Interviewer: The target is the DSP-PTPase phosphatase fused to NAD+ kinase domain-containing protein from a candidate division KSB1 bacterium.

Its sequence, possibly a single domain, is: MKKLVFPLLITLFVIKASAQEKDSNNANRLVQIEAALKSEVPRVLCLNENVATGGQPKSAAFAKLASNGYRSVLTLRTDKENVDLKKDRELTEAAGMRYIQIPVVTAAPDPKHVEEFIKTVQDKKNYPMLIYCGSANRVAAFWMIYRVVAEGWAEEKAMEEAVKIGLTRPELKAFVQSYLASNKQK

The starting minibinder is: MLEFNPEYMEEYERLMRESKRNLFQFIKKNGGKVTEAEFKQMAGDILDLLIYKIEQVNLEKRAQ

In silico complex, binder last:
């Protein structure tokens, strides 16, 4: 009788210790991925195992993302900017990832693009995903809206995260505030 | 506070030349015709990255 209880307790202890080791290895993996991407993606931030954010990647970033298990890349840049988005798409797709564009104009963001962004981020098939724009500012604004609207984050917490991502532009902050105020009335 | 350490001025100059080049490439890509809002958006993105990269130079040199 006492021998059956003793093996069960050892088994539960080993399972708990193994889970804690796995969580530590995931955190180390994310730190290593962020460090490896830092030379290729300005302002890169691995928010969690599913999403990283940043500014305009160098060409070598796309193969490196794929080798680190990324499945998609979402850009908020427009075709008018100093970027070859056709080349970014080609490099992304050649590496076996999905490339998605939602063109966001900083001076006049479109709420319809916010809806498209939320749908894209909610599609688990896109994970892990890099989301980028020119300087991470637009990404930060749209991600803040996603956190509040789709995940129910308090605005203050979502703003703290958005600032870490790269939210600095007053016009983008104003858009976020206006969007969230309108969304509460729905 | 953005700091400019005199010892790293060559690095800052390189970053500023890169930023200038990127802005002119934007103008050329659009055939020399951009709206004031489009120019401010692109210049703003370029400036945000320049500031970030200056901060990274300062942090990297401090860690050494």
């Amino acid at each position: 009788m006492k021998k059956l209880v003793f093996p069960l307790l050892i088994t539960l202890f080993v399972i708990k210790a193994s889970a804690q080791e796995k969580d530590s290895n995931n955190a180390n993996r994310l730190v290593q991925i962020e460090a490896a991407l830092k030379s290729e993606v300005p302002r890169v931030l691995c928010l969690n195992e599913n999403v990283a954010t940043g500014g305009q990647p160098k060409s070598a970033a796309f193969a490196k993302l794929a080798s680190n298990g990324y499945r998609s890349v979402l850009t908020l840049r427009t075709d008018k900017e100093n970027v070859d988005l056709k080349k970014d798409r080609e490099l992304t797709e050649a590496a076996g990832m999905r490339y998605i564009q939602i063109p966001v104009v900083t001076a006049a963001p479109d709420p319809k693009h916010v809806e498209e962004f939320i749908k894209t981020v909610q599609d688990k098939k896109n994970y892990p995903m890099l989301i980028y724009c020119g300087s991470a500012n637009r990404v930060a604004a749209f991600w803040m809206i996603y956190r509040v609207v789709a995940e129910g984050w308090a605005e203050e917490k979502a703003m703290e995260e958005a600032v870490k991502i790269g939210l600095t532009r007053p016009e983008l902050k104003a858009f976020v505030q206006s969007y969230l105020a309108s969304n509460k009335q729905k | 506070m953005l700091e400019f350490n005199p010892e790293y001025m060559e690095e800052y100059e390189r970053l500023m030349r890169e930023s200038k080049r990127n802005l002119f490439q934007f103008i050329k890509k659009n055939g020399g015709k951009v709206t004031e809002a489009e120019f401010k958006q692109m210049a703003g993105d370029i400036l945000d990255l320049l500031i970030y990269k200056i901060e990274q130079v300062n942090l990297e040199k401090r860690a050494q």

Designer: Every structure and outcome discussed here is a computed prediction, not a measurement.

Interviewer: What does Gln41Leu/Asp45Asn/Tyr52Leu do in the binder's second helix?

Designer: It is predicted to be very damaging. In the parent sequence, Gln41 and Tyr52 hydrogen-bond to the backbones of target Thr106 and Arg43, respectively, while Asp45 bonds to target Ser135 and forms a salt bridge with Arg138. The mutant has no reliable bound arrangement, and no single swap can be blamed.

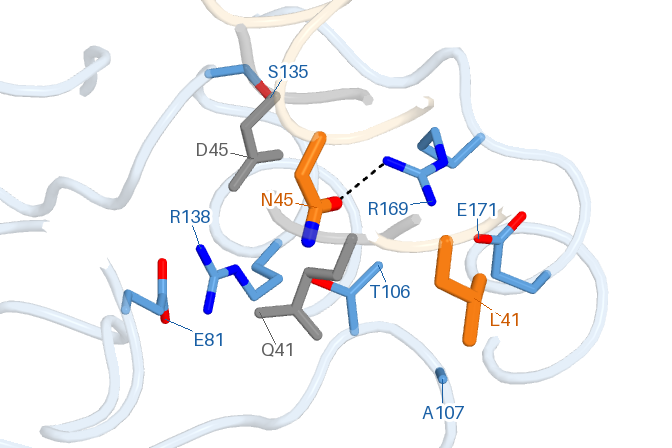
Asp45Asn and Gln41Leu are shown near target Thr106, Ser135 and Arg138, with old side chains gray, new ones orange and target residues blue. Throughout, dashed lines are the polar contacts of just the one model drawn; the discussion ignores those that don't recur across predictions.

Interviewer: And Lys29Leu, in the first helix?

Designer: It is predicted to be tolerated, without a gain, so lysine stays. Lys29 hydrogen-bonds to the target backbone at Asp79, Glu81 and Val83, whereas leucine only grazes target Asn82. Those bonds apparently add little overall.

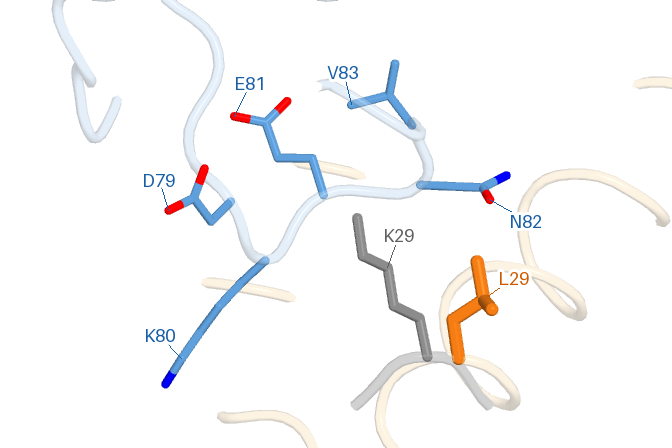
Lys29Leu is shown beside the target loop from Asp79 to Val83.

Interviewer: How does Asn30Glu/Met42Ile/Tyr52Asn fare?

Designer: It scores far below the parent sequence. Binder Asn30 originally bonds to the backbone of target Lys80, Met42 rests against target Glu81 and Asn82, and Tyr52 against target Pro42 and Arg43. The mutant cannot be placed with confidence, so its contacts are unknown.

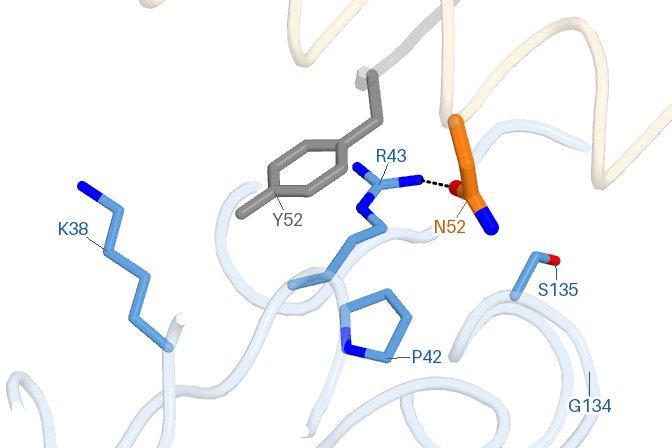
Tyr52Asn is shown with target Lys38, Pro42 and Arg43.

Interviewer: What about Glu36Val, in the second helix?

Designer: That is a predicted gain, and it joins the parent sequence. Neither residue holds a steady contact with the target, and binder Met42 loses its contact with target Glu81, so the contacts do not explain the benefit.

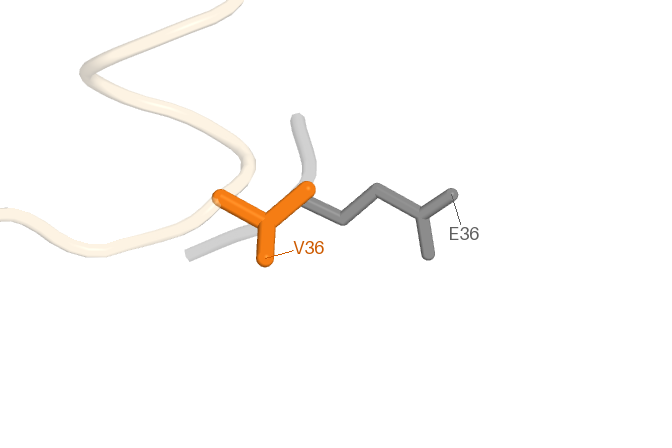
Glu36Val is shown with no target residue close enough to draw.

Interviewer: What happens with Phe26Ile/Glu38Pro/Asp48Tyr?

Designer: The modelled interface deteriorates sharply. Beforehand, binder Phe26 touches target Glu81, Glu38 touches target Lys80, and Asp48 makes polar contacts with target Ser135, Asn137 and Arg169. Afterwards, no dependable pose emerges. Proline may disturb the helix and tyrosine may crowd a polar site, but their effects cannot be separated.

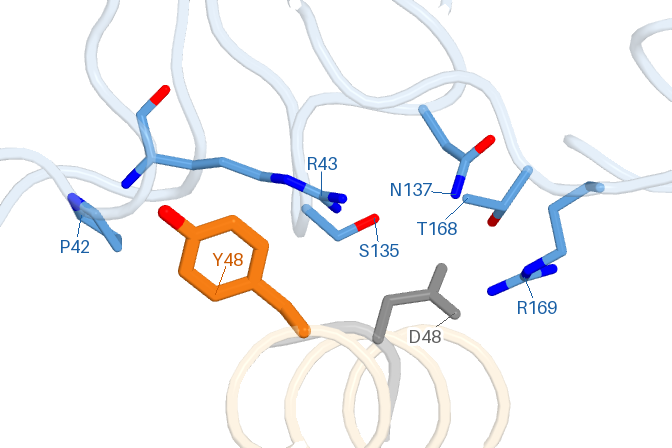
Asp48Tyr is laid onto the parent sequence's pose, near target Ser135, Asn137 and Arg169.

Interviewer: And Ile46Thr, in the second helix?

Designer: It is predicted to bind worse. Neither side chain steadily touches the target, and binder Gln41 even gains a hydrogen bond to target Glu81. The interface offers no explanation, though the smaller, more polar threonine may support the binder's fold less well.

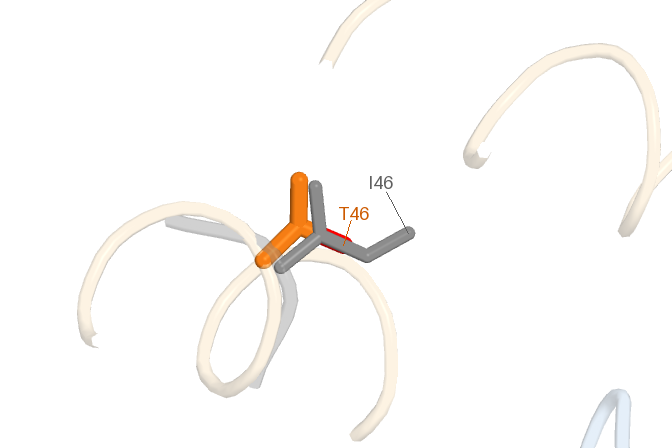
Ile46Thr is shown with no target residue within drawing range.

Interviewer: What about nearby Gly44Asn?

Designer: It scores below the parent sequence. The backbone hydrogen bond to target Arg169 persists, and the new side chain leans against that arginine. Added contact need not help, and this spot may prefer a small residue.

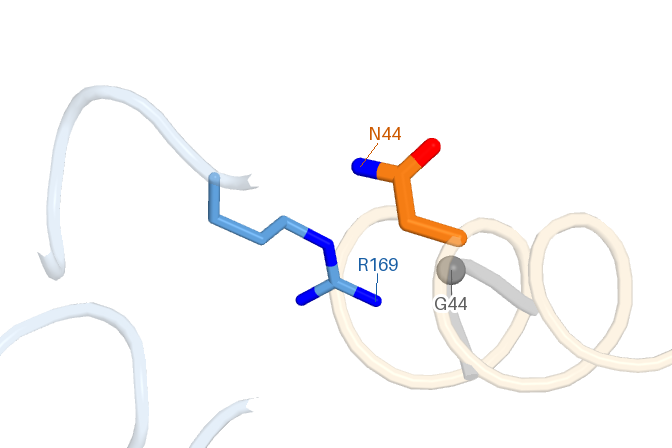
Gly44Asn is shown next to target Arg169.

Interviewer: What does Arg14Glu do in the first helix?

Designer: It is predicted to be advantageous and is carried forward. Position 14 has no lasting target contact either way. Elsewhere, binder Phe26 gains contact with target Lys80, while Gln41 bonds to target Glu81 and settles against Thr106. The charge reversal presumably acts indirectly.

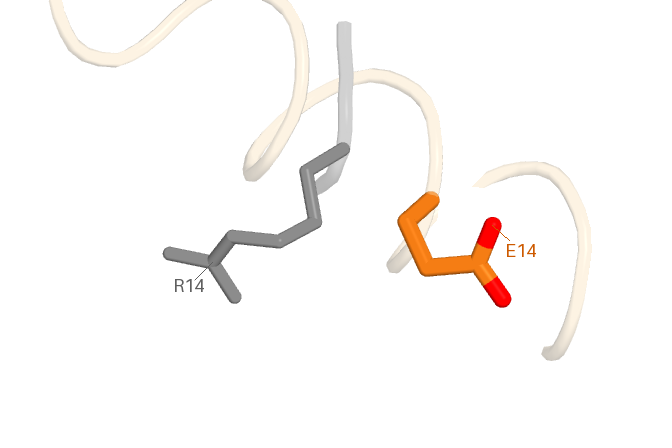
Arg14Glu is shown with no target residue near enough to include.

Interviewer: And Leu23Asn, in the same helix?

Designer: It brings a large predicted loss. Leucine only brushes target Asn82, while asparagine hydrogen-bonds to it. However, binder Gln41 loses its packing against target Thr106, as does Met42 against target Glu81. Leucine's hydrophobic bulk may help hold the binder's helices in position.

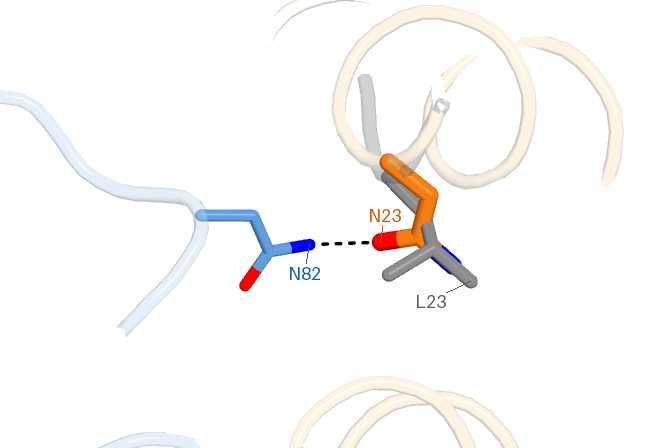
Leu23Asn is shown beside target Asn82.

Interviewer: How does Leu15Met/Met42Glu/Val57Phe compare?

Designer: The modelled interface improves, and all three swaps enter the parent sequence. Where Met42 lies against target Glu81 and Asn82, Glu42 forms a salt bridge with target Arg77 and bonds to the Asn82 backbone, despite the like charge of Glu81 nearby. Binder Asn22, Gln25 and Lys29 gain hydrogen bonds to that loop, while Phe26 loses contact with target Asn82 and Gln41 its bond to target Arg138. Positions 15 and 57 make no steady target contact. Glu42 is a plausible contributor, but no mutant isolates it.

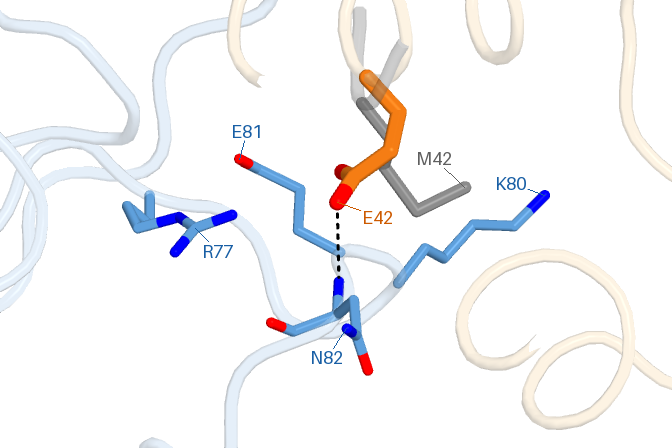
Met42Glu is shown among target Arg77, Lys80, Glu81 and Asn82.

Interviewer: What about Tyr52Asp?

Designer: It scores about level with the parent sequence, which keeps tyrosine. Contact with target Pro42 and the bond to the Arg43 backbone give way to a salt bridge with Arg43. Binder Asp48 and Leu49 also engage that arginine, so charge pairing may compensate for the missing ring.

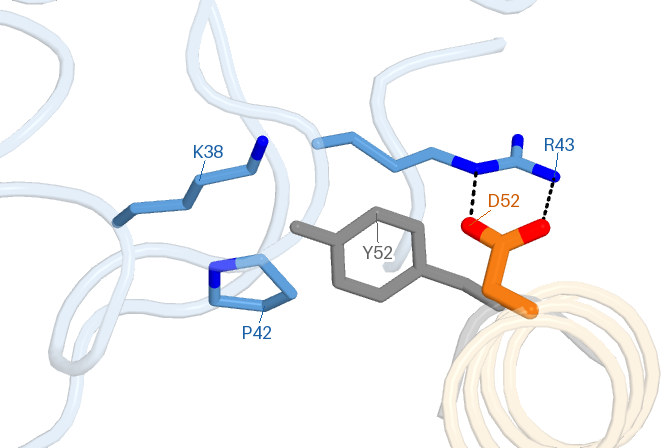
Tyr52Asp is shown near target Lys38, Pro42 and Arg43.

Interviewer: And Asp45Met?

Designer: This mutant is predicted to bind far worse. Methionine lies against target Arg77, Gly134 and Ser135, but lacks aspartate's hydrogen bond to Ser135 and salt bridge with Arg138. Binder Gln41 also loses bonds to target Glu81 and Thr106. The site seems to need a carboxylate more than hydrophobic filling.

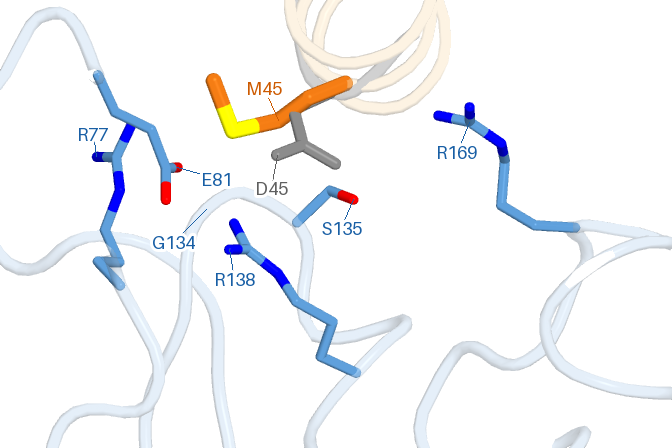
Asp45Met is shown with target Arg77, Gly134, Ser135 and Arg138.

Interviewer: What does Asn22Leu do in the first helix?

Designer: It is predicted to be neutral and is not kept. Both residues bond to target Asn82 through their own backbone, which probably explains why the side chain matters little.

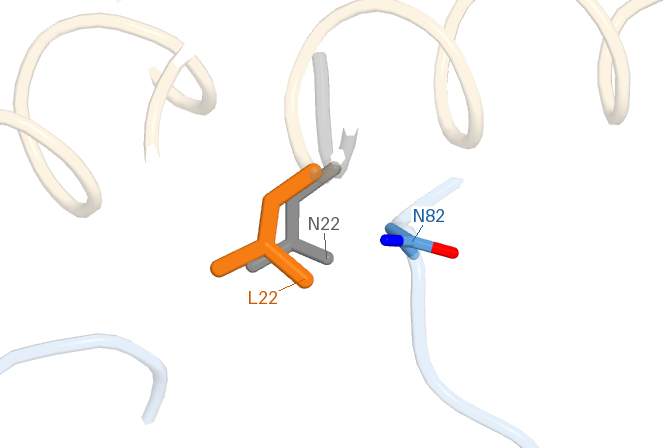
Asn22Leu is shown next to target Asn82.

Interviewer: How about Leu49Glu, in the second helix?

Designer: The modelled interface deteriorates. Leucine nestles against target Pro42 and Ser135, whereas glutamate hardly reaches Pro42 and Gly134. Although binder Asp48 gains a backbone bond to target Arg43, this patch appears to prefer a nonpolar partner.

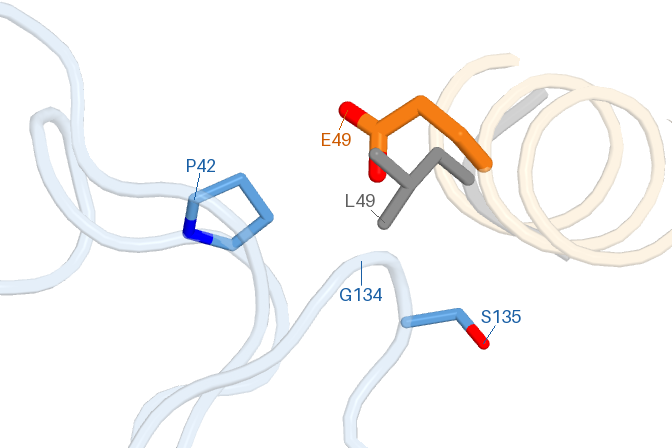
Leu49Glu is shown by target Pro42, Gly134 and Ser135.

Interviewer: And Glu38Arg, earlier in that helix?

Designer: It is predicted to be damaging. Arginine still touches target Lys80 and adds a hydrogen bond to Thr78, but glutamate's salt bridge with Lys80 disappears. Putting a positive charge beside that lysine is the likely cost.

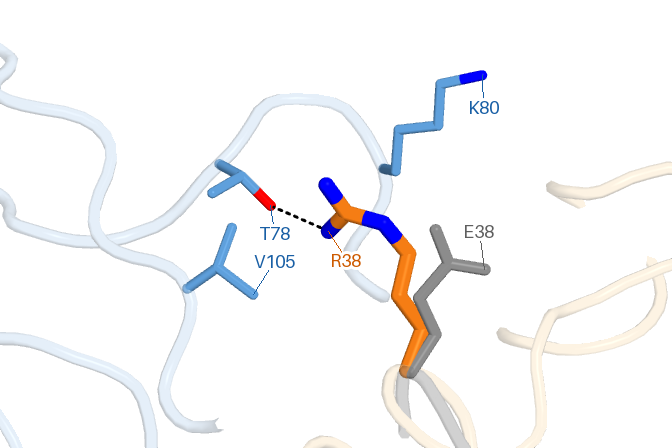
Glu38Arg is shown with target Thr78, Lys80 and Val105.

Interviewer: What comes of Gln41Glu?

Designer: It is a predicted loss. Glutamate keeps the bonds to target Thr106 and gains a salt bridge with Arg138, but the hydrogen bond to target Glu81 becomes an encounter between like charges. Binder Asn22, Gln25 and Lys29 lose bonds to the same loop, suggesting that repulsion unsettles it.

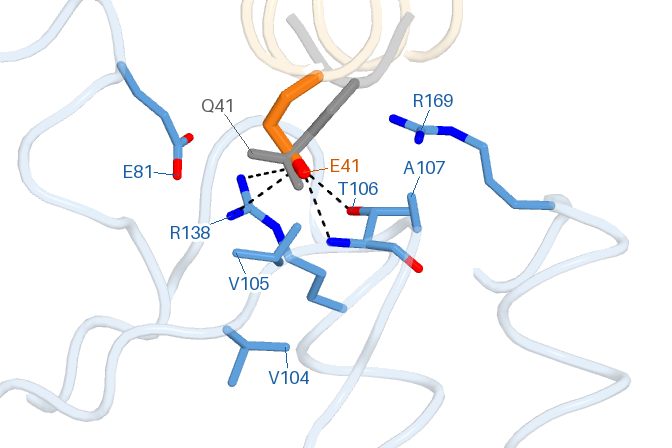
Gln41Glu is shown among target Glu81, Thr106 and Arg138.

Interviewer: How does Asn22Ser/Asp48Asn/Gln56His fare?

Designer: It scores far below the parent sequence. Ser22 adds a bond to target Asn82, and position 56 only skims target Lys38 either way. Asp48's hydrogen bonds to target Ser135 and Asn137 fade to glancing contacts with asparagine. That makes the lost carboxylate the main suspect, though the swaps come together.

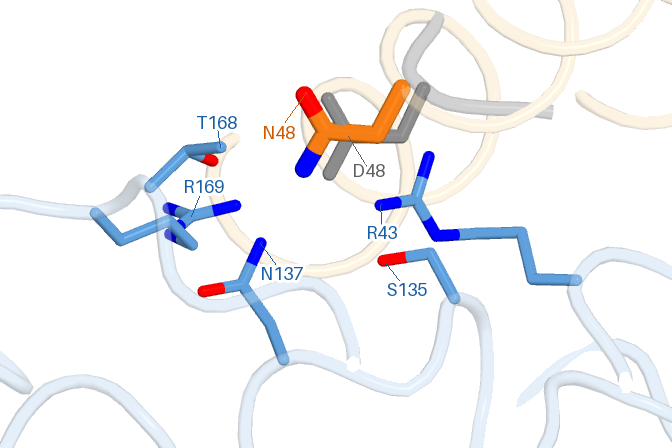
Asp48Asn is shown near target Ser135, Asn137 and Arg169.

Interviewer: Which design comes out best overall?

Designer: The one carrying Arg14Glu/Leu15Met/Glu36Val/Met42Glu/Val57Phe. It is predicted to bind far better than the start, with a confidently modelled interface.

Its sequence is: MLEFNPEYMEEYEEMMRESKRNLFQFIKKNGGKVTVAEFKQEAGDILDLLIYKIEQFNLEKRAQ

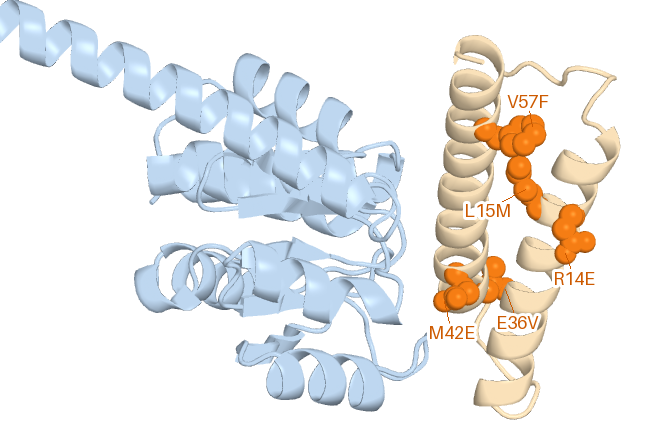
The whole final complex is shown with the target pale blue, the binder pale orange and side chains that differ from the start as orange spheres.

Interviewer: So what does this target want from a binder?

Designer: The predictions favor an acidic face on the second helix, with Asp45 meeting target Ser135 and Arg138, and Glu38 meeting target Lys80. Asp48 near target Ser135 and Asn137, and Glu42 near target Arg77, also look useful, though that evidence comes from combined swaps. Acid does not suit every position: neutral Gln41 is preferred beside target Glu81, and hydrophobic Leu49 against target Pro42. Position 52 can meet target Arg43 with either tyrosine or aspartate.

The first helix lines the target loop from Asp79 to Val83 and accepts leucine at position 22 or 29. Away from the interface, the predictions favor binder Glu14 and Val36. They argue against removing the charge at 45, reversing it at 38, enlarging Gly44 to asparagine, or making Leu23 or Ile46 polar, even when a new hydrogen bond appears.